# A minibinder against a bacterial gamma-glutamyl-gamma-aminobutyrate hydrolase family protein

A surface that mixes hydrocarbon with charge poses a double problem: a partner must cover the nonpolar groups while compensating any polar group that it strips of water. The site on this bacterial gamma-glutamyl-gamma-aminobutyrate hydrolase family protein was such a surface, largely helical, with aromatic and aliphatic side chains among acidic and basic ones.

Target sequence: MNRKTKPVIGITTDYKDKYYGIEKTYSTAIARHGGLPVLIPSLGSKRTLRELISNIEGLLIPGSRDMDPKHYNQKPHKKLNPMSRQRTASEFIILEQSLKNDIPVFGICGGMQFINVFFGGTLYQDIQSLLPDASSHEKGAEHIVNIFSGTYLKKIIRKNKLKVNSYHHQAINKVSKDLTISARSDDNIVEAIESEDGALVAVQWHPELENSKASASLFECFINKSAENIK

The 86-residue starting binder faced the site mainly with its first helix.

Starting sequence: MKKATEYELRSIGFEFIIAYEEEDAEELETLLDLAIEVISEAAGPDATDEQIAETAEKALALMIKKKDGIEKALELAEEFLEKHPQ

Folding the sequences together gives this model.
């Protein structure tokens, strides 16, 4: 049996206009840092998804449109731009199966928000409407995130502060008690979360859009952790 | 409760909410059977099939009818499993 040297990284997809897909920047970032990117279609079959997940060594949950707020017991805000029900339903299954198999998880932007809701947390549906003192986090705004001591994110980035991009109008409100906040912006928006064992790390900005040392460290750490699952 | 059991019940909860909104009776019954199986595998030998089924039904009802329904369903399941340890 031939041993592969690169971990297979599953990337969840959107369903839009009859196509499964996601921005190419996620696959490019995975490949650049030594992973084998594979797109996971937003299937509804638990059996098929279980078999697919048994063949990946890491999971990337990329950016998305907005999660339906019924999943955190809120009525829709007028600014809601909903993700497809098909992606939502499929991604719940994919995340559950990955966690059961001890597969490392990396969440980006909407992916971080999705993970928080899966674990019982909530979101602010629109930062500008609900947090009027906050700065804009949309359309490529840049801001400083403060990275907390004693976190896996701090071990990865090795800086107290980091300048990051921002392309989101929603934010985490209540973080699940099962997750740790590892970074916040100066206006107190949650910018990163992680699991106690560091197998799950998620960030609110888009490291796949940057060629920084910090972005490289994030992807390299995720890929290396995933490679520990190669059989 | 084991983490794997919690993850399964969370996934079932989110799926049950979707199936309920879509009025998909076949899927609702499938998810009930799956919840019964998950609780049965986690429960100890002194839990009866009737107790397991009743717990699953109550948990799924909470998932759609209560604020924080998934979390309350998980609490109910955990209390049951603590009373019926393996």
């Amino acid at each position: 049996m031939n041993r592969k040297t690169k971990p297979v990284i599953g990337i969840t997809t959107d369903y839009k206009d009859k196509y499964y897909g996601i921005e190419k920047t996620y696959s490019t970032a995975i490949a650049r840092h030594g992973g084998l990117p594979v797109l996971i279609p937003s299937l509804g079959s638990k059996r098929t998804l279980r078999e697919l997940i048994s063949n990946i060594e890491g999971l990337l949950i990329p950016g998305s449109r907005d999660m339906d707020p019924k999943h955190y017991n809120q009525k829709p805000h007028k600014k809601l731009n909903p993700m497809s029900r098909q992606r939502t339903a499929s991604e719940f299954i994919i995340l559950e199966q990955s966690l059961k198999n001890d597969i490392p998880v990396f969440g980006i932007c909407g992916g971080m928000q999705f993970i928080n809701v899966f674990f019982g947390g909530t979101l602010y549906q629109d930062i500008q409407s609900l947090l009027p003192d906050a700065s804009s986090h949309e359309k490529g705004a840049e801001h400083i995130v403060n990275i907390f001591s004693g976190t896996y994110l701090k071990k990865i980035i090795r800086k107290n502060k980091l300048k990051v991009n921002s392309y989101h109008h929603q934010a985490i409100n209540k973080v699940s008690k099962d997750l740790t906040i590892s970074a916040r912006s100066d206006d107190n928006i949650v910018e990163a979360i992680e699991s106690e064992d560091g197998a799950l790390v998620a960030v609110q900005w888009h490291p796949e859009l940057e060629n920084s040392k910090a972005s490289a460290s994030l992807f390299e750490c995720f890929i290396n952790k995933s490679a520990e699952n190669i059989k | 409760m084991k983490k794997a059991t919690e993850y399964e019940l969370r996934s079932i909860g989110f799926e049950f909410i979707i199936a309920y909104e879509e009025e998909d009776a076949e899927e609702l019954e499938t998810l009930l059977d799956l919840a019964i199986e998950v609780i049965s595998e986690a429960a100890g030998p002194d839990a009866t099939d009737e107790q397991i089924a009743e717990t699953a039904e109550k948990a799924l009802a909470l998932m759609i009818k209560k604020k924080d329904g998934i979390e309350k369903a998980l609490e109910l399941a955990e209390e049951f499993l603590e009373k019926h340890p393996q």

All structures and binding effects described here were computed rather than measured. Each variant was made from, and compared with, the working design, meaning the best so far. Mutations always refer to the binder.

## 1. E15N

E15N amounted to a large loss in predicted binding. In the first helix, Glu15 had formed a salt bridge with target Lys46 and rested against Ile93. The shorter, neutral asparagine could not form that ion pair, which may have mattered in this background, but the variant could not be placed reliably. The starting design was retained.

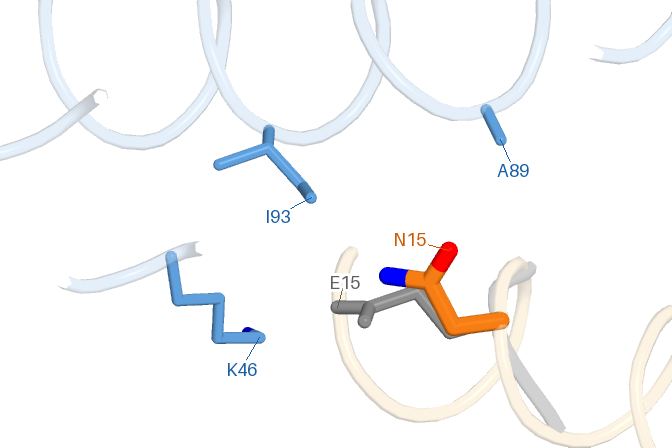
E15N overlaid on the earlier pose, with the old side chain gray, the new one orange, and target Lys46, Ala89 and Ile93 blue. The close-ups each come from a single predicted structure, whose polar contacts are dashed; the description keeps to bonds found in a majority of the models.

## 2. E21D

The model suggested that E21D left affinity higher than before. Binder Glu21 had paired with target Lys70 but lay near the like-charged Asp68. Aspartate, a methylene shorter, kept the Lys70 salt bridge and also engaged target Arg85, a plausible source of the gain. The mutation was carried forward.

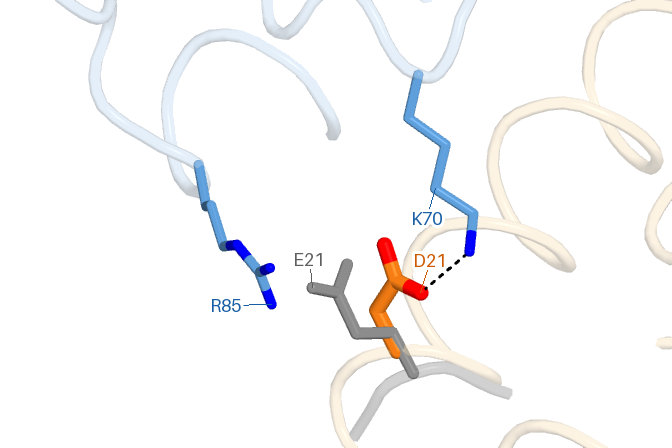
E21D beside target Lys70 and Arg85.

## 3. A4L, E6G, E8K and K67I

With A4L, E6G, E8K and K67I, predicted binding fell steeply, and no dependable complex emerged. Binder Ala4 and Glu8 had both met target Lys100, the latter through a salt bridge, while Glu6 lay near target Asp178 and Lys67 against target Asn73. Charge reversal beside Lys100 or a helix-loosening glycine could have been responsible. None was kept.

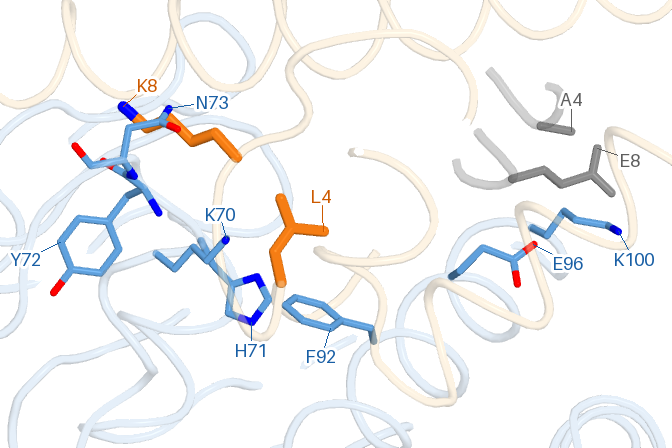
E8K and A4L overlaid on the earlier pose, with target residues including Glu96 and Lys100.

## 4. F14Y, E15R, I18L and D21I

For F14Y, E15R, I18L and D21I, computed binding was far lower, and the set was dropped. Binder Phe14 and Ile18 had both lain against target His71 and Phe92, so both changes could have disturbed the fit there. The other mutations removed the acidic partners of target Lys46, Lys70 and Arg85. The new geometry was too uncertain to distinguish these causes.

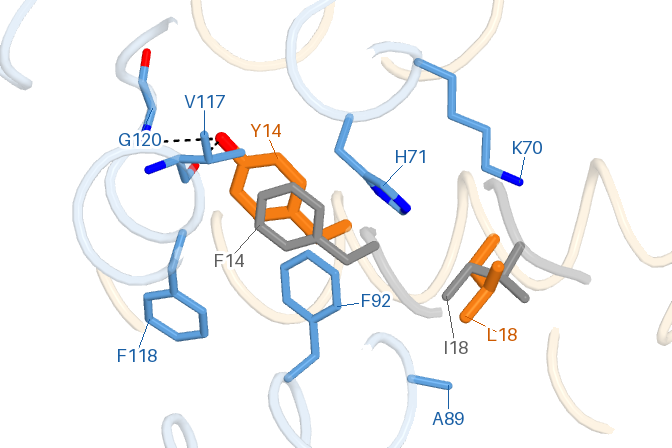
F14Y and I18L among target residues including His71, Ala89, Phe92 and Phe118.

## 5. Y7M, D21I, E22D and K66E

Compared with the working design, Y7M, D21I, E22D and K66E produced much looser predicted binding, without a trustworthy pose. Binder Tyr7 had covered target Leu99 and Phe119, whereas Glu22 and Lys66 only grazed the target. Losing the aromatic ring or the salt bridges of Asp21 seemed the likelier cost, though neither was isolated. The working design stood.

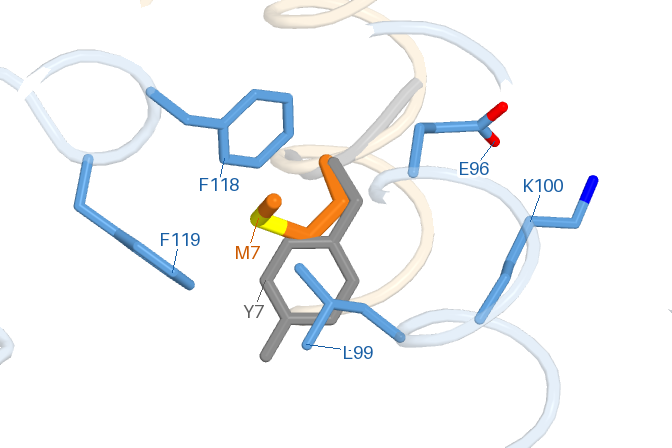
Y7M overlaid on the earlier pose, near target Leu99, Lys100 and Phe119.

## 6. A4S

A4S registered as a loss for predicted binding and was discarded. The methyl group of Ala4, early in the first helix, had leaned on target Lys100, while serine held no lasting contact. A hydroxyl was probably a poorer match for the hydrocarbon stem of lysine.

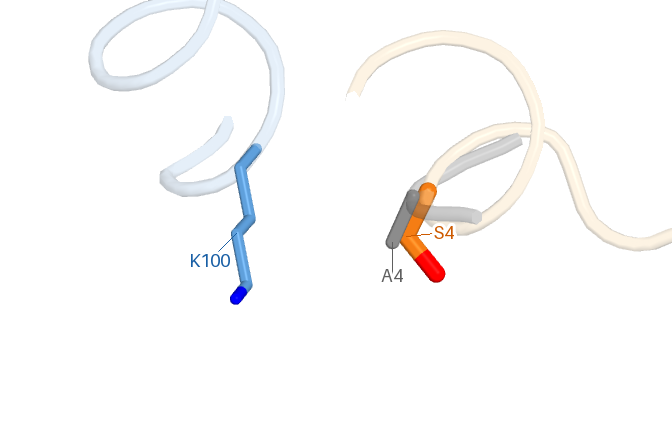
A4S beside target Lys100.

## 7. F14H

The model indicated that F14H left affinity far higher than before. In the middle of the first helix, Phe14 had nestled among target His71, Phe92, Val117 and Phe118. Histidine kept those neighbours and added hydrogen bonds to His71 and to the backbone of Val117 and Phe118. The pocket apparently rewarded a flat ring that could also satisfy its polar groups, as a phenyl ring could not. His14 entered the working design.

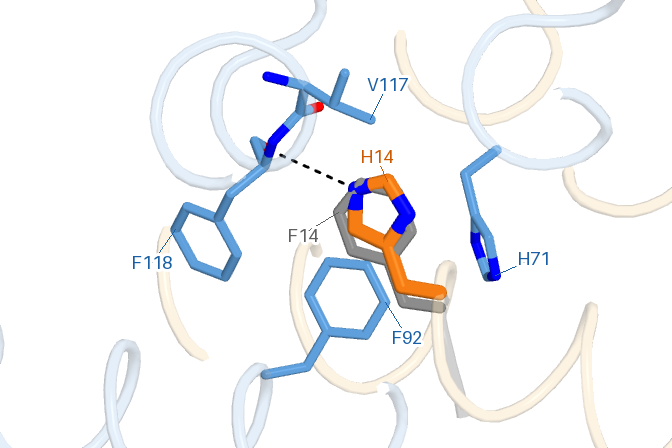
F14H among target His71, Phe92, Val117 and Phe118.

## 8. Y7H, E15I, E22F and L34K

With Y7H, E15I, E22F and L34K, predicted binding dropped sharply. Binder His7 exchanged contact with target Lys100 for Phe118, and Phe22 remained against target Arg85. Ile15 met target Phe92 and Ile93 but gave up the salt bridge to Lys46, which binder Lys34 scarcely reached.

Elsewhere, binder Arg10 lost its ion pair with target Asp178, and His14 its hydrogen bonds to the target backbone. The cost may therefore have arisen partly at unmutated positions. The set was rejected.

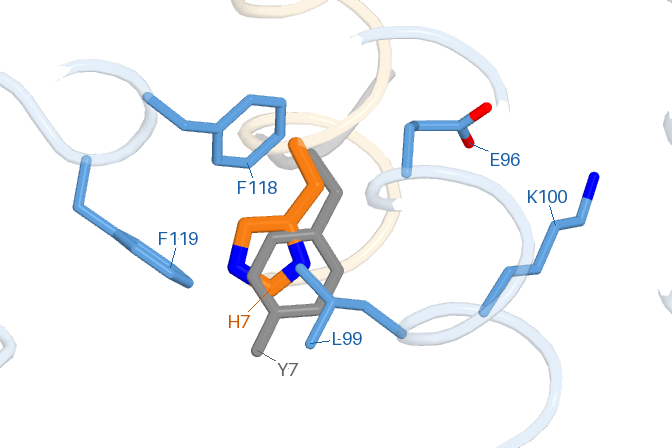
Y7H near target Leu99, Lys100, Phe118 and Phe119.

## 9. E6R, D21P, E22D and L34V

For E6R, D21P, E22D and L34V, modelled binding was much lower, and the binder found no convincing placement. Proline removed the carboxylate that had paired with target Lys70 and Arg85, and may have distorted the first helix. Asp22 and Val34 shortened side chains that had met target Arg85 and Lys46, respectively. Individual effects were unresolved, and nothing was adopted.

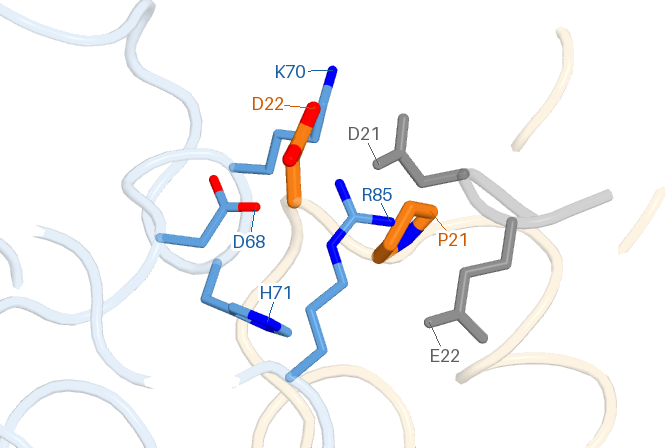
D21P and E22D overlaid on the earlier pose, with target Asp68, Lys70, His71 and Arg85.

## 10. H14S, D21E, L34W and K66Y

Against the working design, H14S, D21E, L34W and K66Y gave far looser predicted binding and were set aside. Serine was presumably too small to span the pocket between target His71 and Phe118 as histidine had. No reliable structure supported that reading, however, and the changes facing target Lys70, Lys46 and Asn73 could also have contributed.

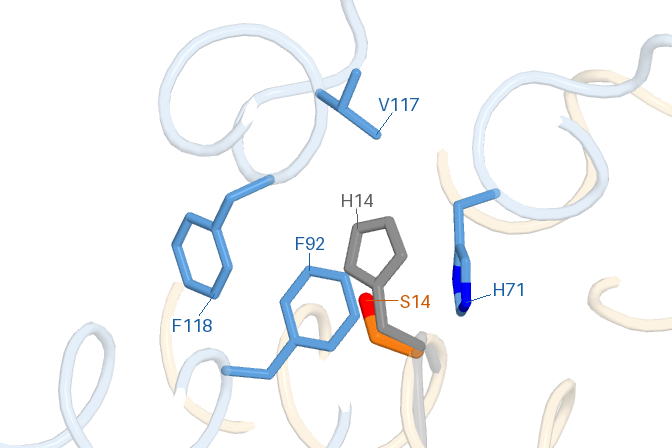
H14S overlaid on the earlier pose, among target His71, Phe92, Val117 and Phe118.

## 11. K66G

K66G was a non-event for predicted binding. Lys66, in a binder loop, had only brushed target Asn73, and glycine did the same, suggesting that the side chain contributed little. The working design kept its lysine.

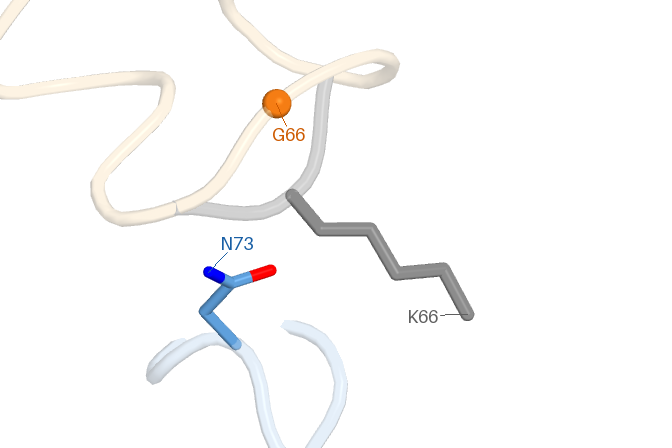
K66G near target Asn73.

## 12. D21E

The model suggested that D21E left affinity far lower than before. Binder Asp21 had bridged target Lys70 and Arg85, despite the nearby Asp68, whereas glutamate made no persistent contact. The binder also shifted, and His14 lost its hydrogen bond to the backbone of target Val117. In this background, the extra methylene appeared to unsettle the seating of the helix. Asp21 stayed.

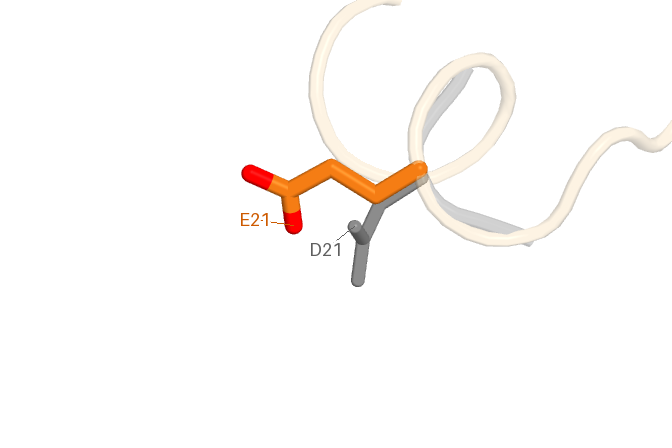
D21E, with the old binder overlaid on the new pose and no target residue close enough to draw.

## 13. E15N, D21E, K66G and K67A

With E15N, D21E, K66G and K67A, predicted binding went up. Binder Asn15 traded the salt bridge with target Lys46 for contact with Ala89 and a hydrogen bond to its backbone. Glu21 lay against target Lys70 without the former salt bridges, and loop positions 66 and 67 still only skimmed target Asn73. Meanwhile, target Glu96 gained packing from binder Glu8 and a hydrogen bond from binder Ser11.

E15N and D21E had each been very costly alone, although E15N was tested before His14 was present. Their effects thus seemed to depend on the surrounding sequence, and no single mutation could be credited. All four were carried forward.

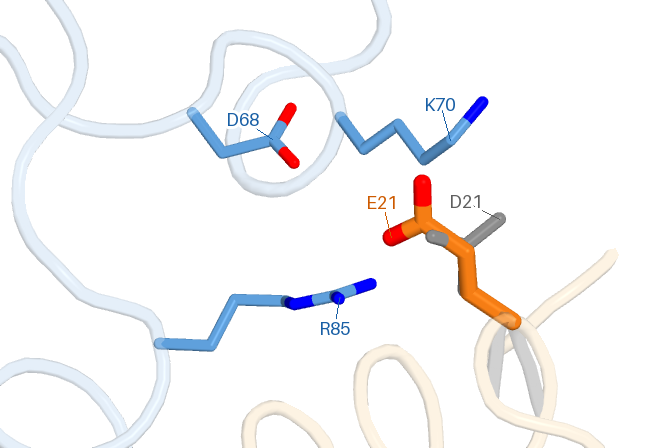
D21E near target Asp68, Lys70 and Arg85.

## 14. N15I

For N15I, computed binding held about steady. Isoleucine surrendered the hydrogen bond to target Ala89 and settled against Phe92 and Ile93, while binder Ile18 and Glu21 gained contact with target Arg85. New packing plausibly offset the lost polar interaction. Asn15 was retained.

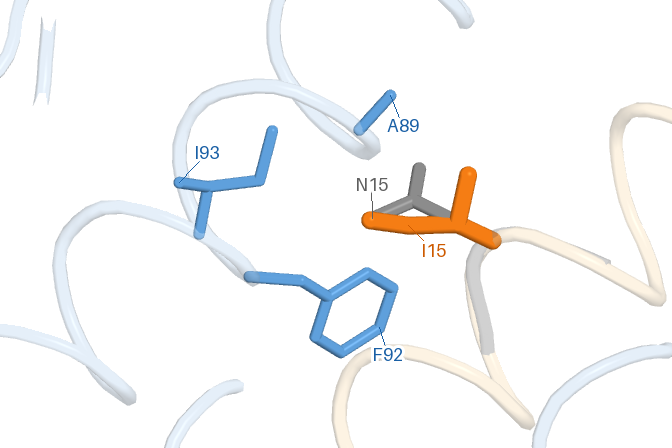
N15I beside target Ala89, Phe92 and Ile93.

## 15. H14I

Relative to the working design, H14I produced much looser predicted binding, with no credible bound arrangement. Branched, aliphatic isoleucine offered neither the flat ring of histidine nor its hydrogen bonds to target His71, Val117 and Phe118. Hydrophobicity alone seemed insufficient in this pocket, and His14 remained.

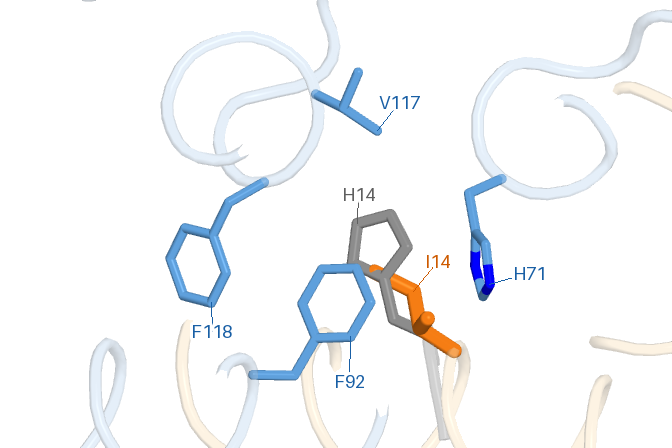
H14I among target His71, Phe92, Val117 and Phe118.

## 16. L34D

L34D made little difference to predicted binding. In the second helix, Leu34 had rested against target Lys46, and aspartate formed a salt bridge with it instead. The ion pair may merely have repaid the lost packing and the cost of desolvation. Leu34 was kept.

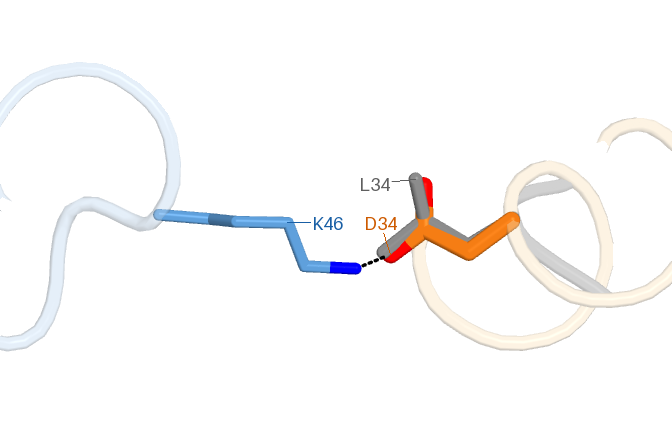
L34D beside target Lys46.

## The best design and the preferences of the site

Design 13 ranked best overall, with predicted binding far above that of the start. It differed by F14H, E15N, K66G and K67A, position 21 having returned to glutamate, and its interface was modelled with confidence.

Final sequence: MKKATEYELRSIGHNFIIAYEEEDAEELETLLDLAIEVISEAAGPDATDEQIAETAEKALALMIKGADGIEKALELAEEFLEKHPQ

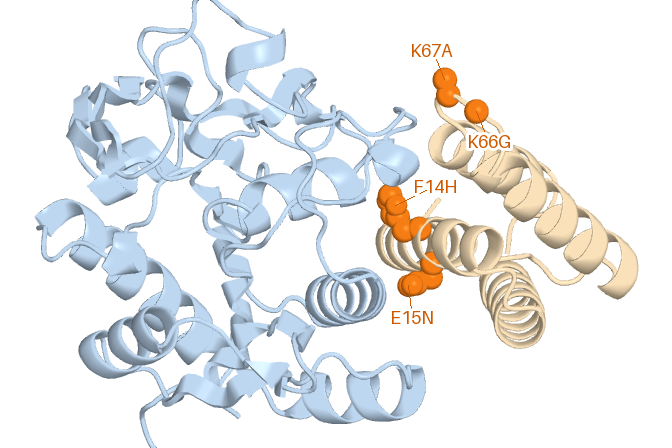
The final complex, with the target pale blue, the binder pale orange and side chains that differ from the start as orange spheres.

The predictions favored an interface carried by the binder's first helix, most clearly by histidine at position 14, which combined ring packing with hydrogen bonds to target His71 and the backbone of Val117 and Phe118. Alanine was preferred to serine at position 4. Binder Tyr7 and Ile18 supplied nonpolar cover, Ser11 bonded to target Glu96, and binder Glu8, Arg10 and Glu22 paired with target Lys100, Asp178 and Arg85, respectively, although none of these was varied alone.

Binder positions 15 and 21 depended on context. Alongside Glu15, the short Asp21 was favored, whereas the best combination accommodated Glu21 with either asparagine or isoleucine at 15. Position 34 accepted leucine or aspartate, and loop position 66 needed no side chain.

The predictions disfavored replacing His14 with a purely nonpolar residue. They also went against combinations that put proline or glycine in the first helix, removed Tyr7, or set positive charges opposite target Lys46 or Lys100, though those features were never tested separately.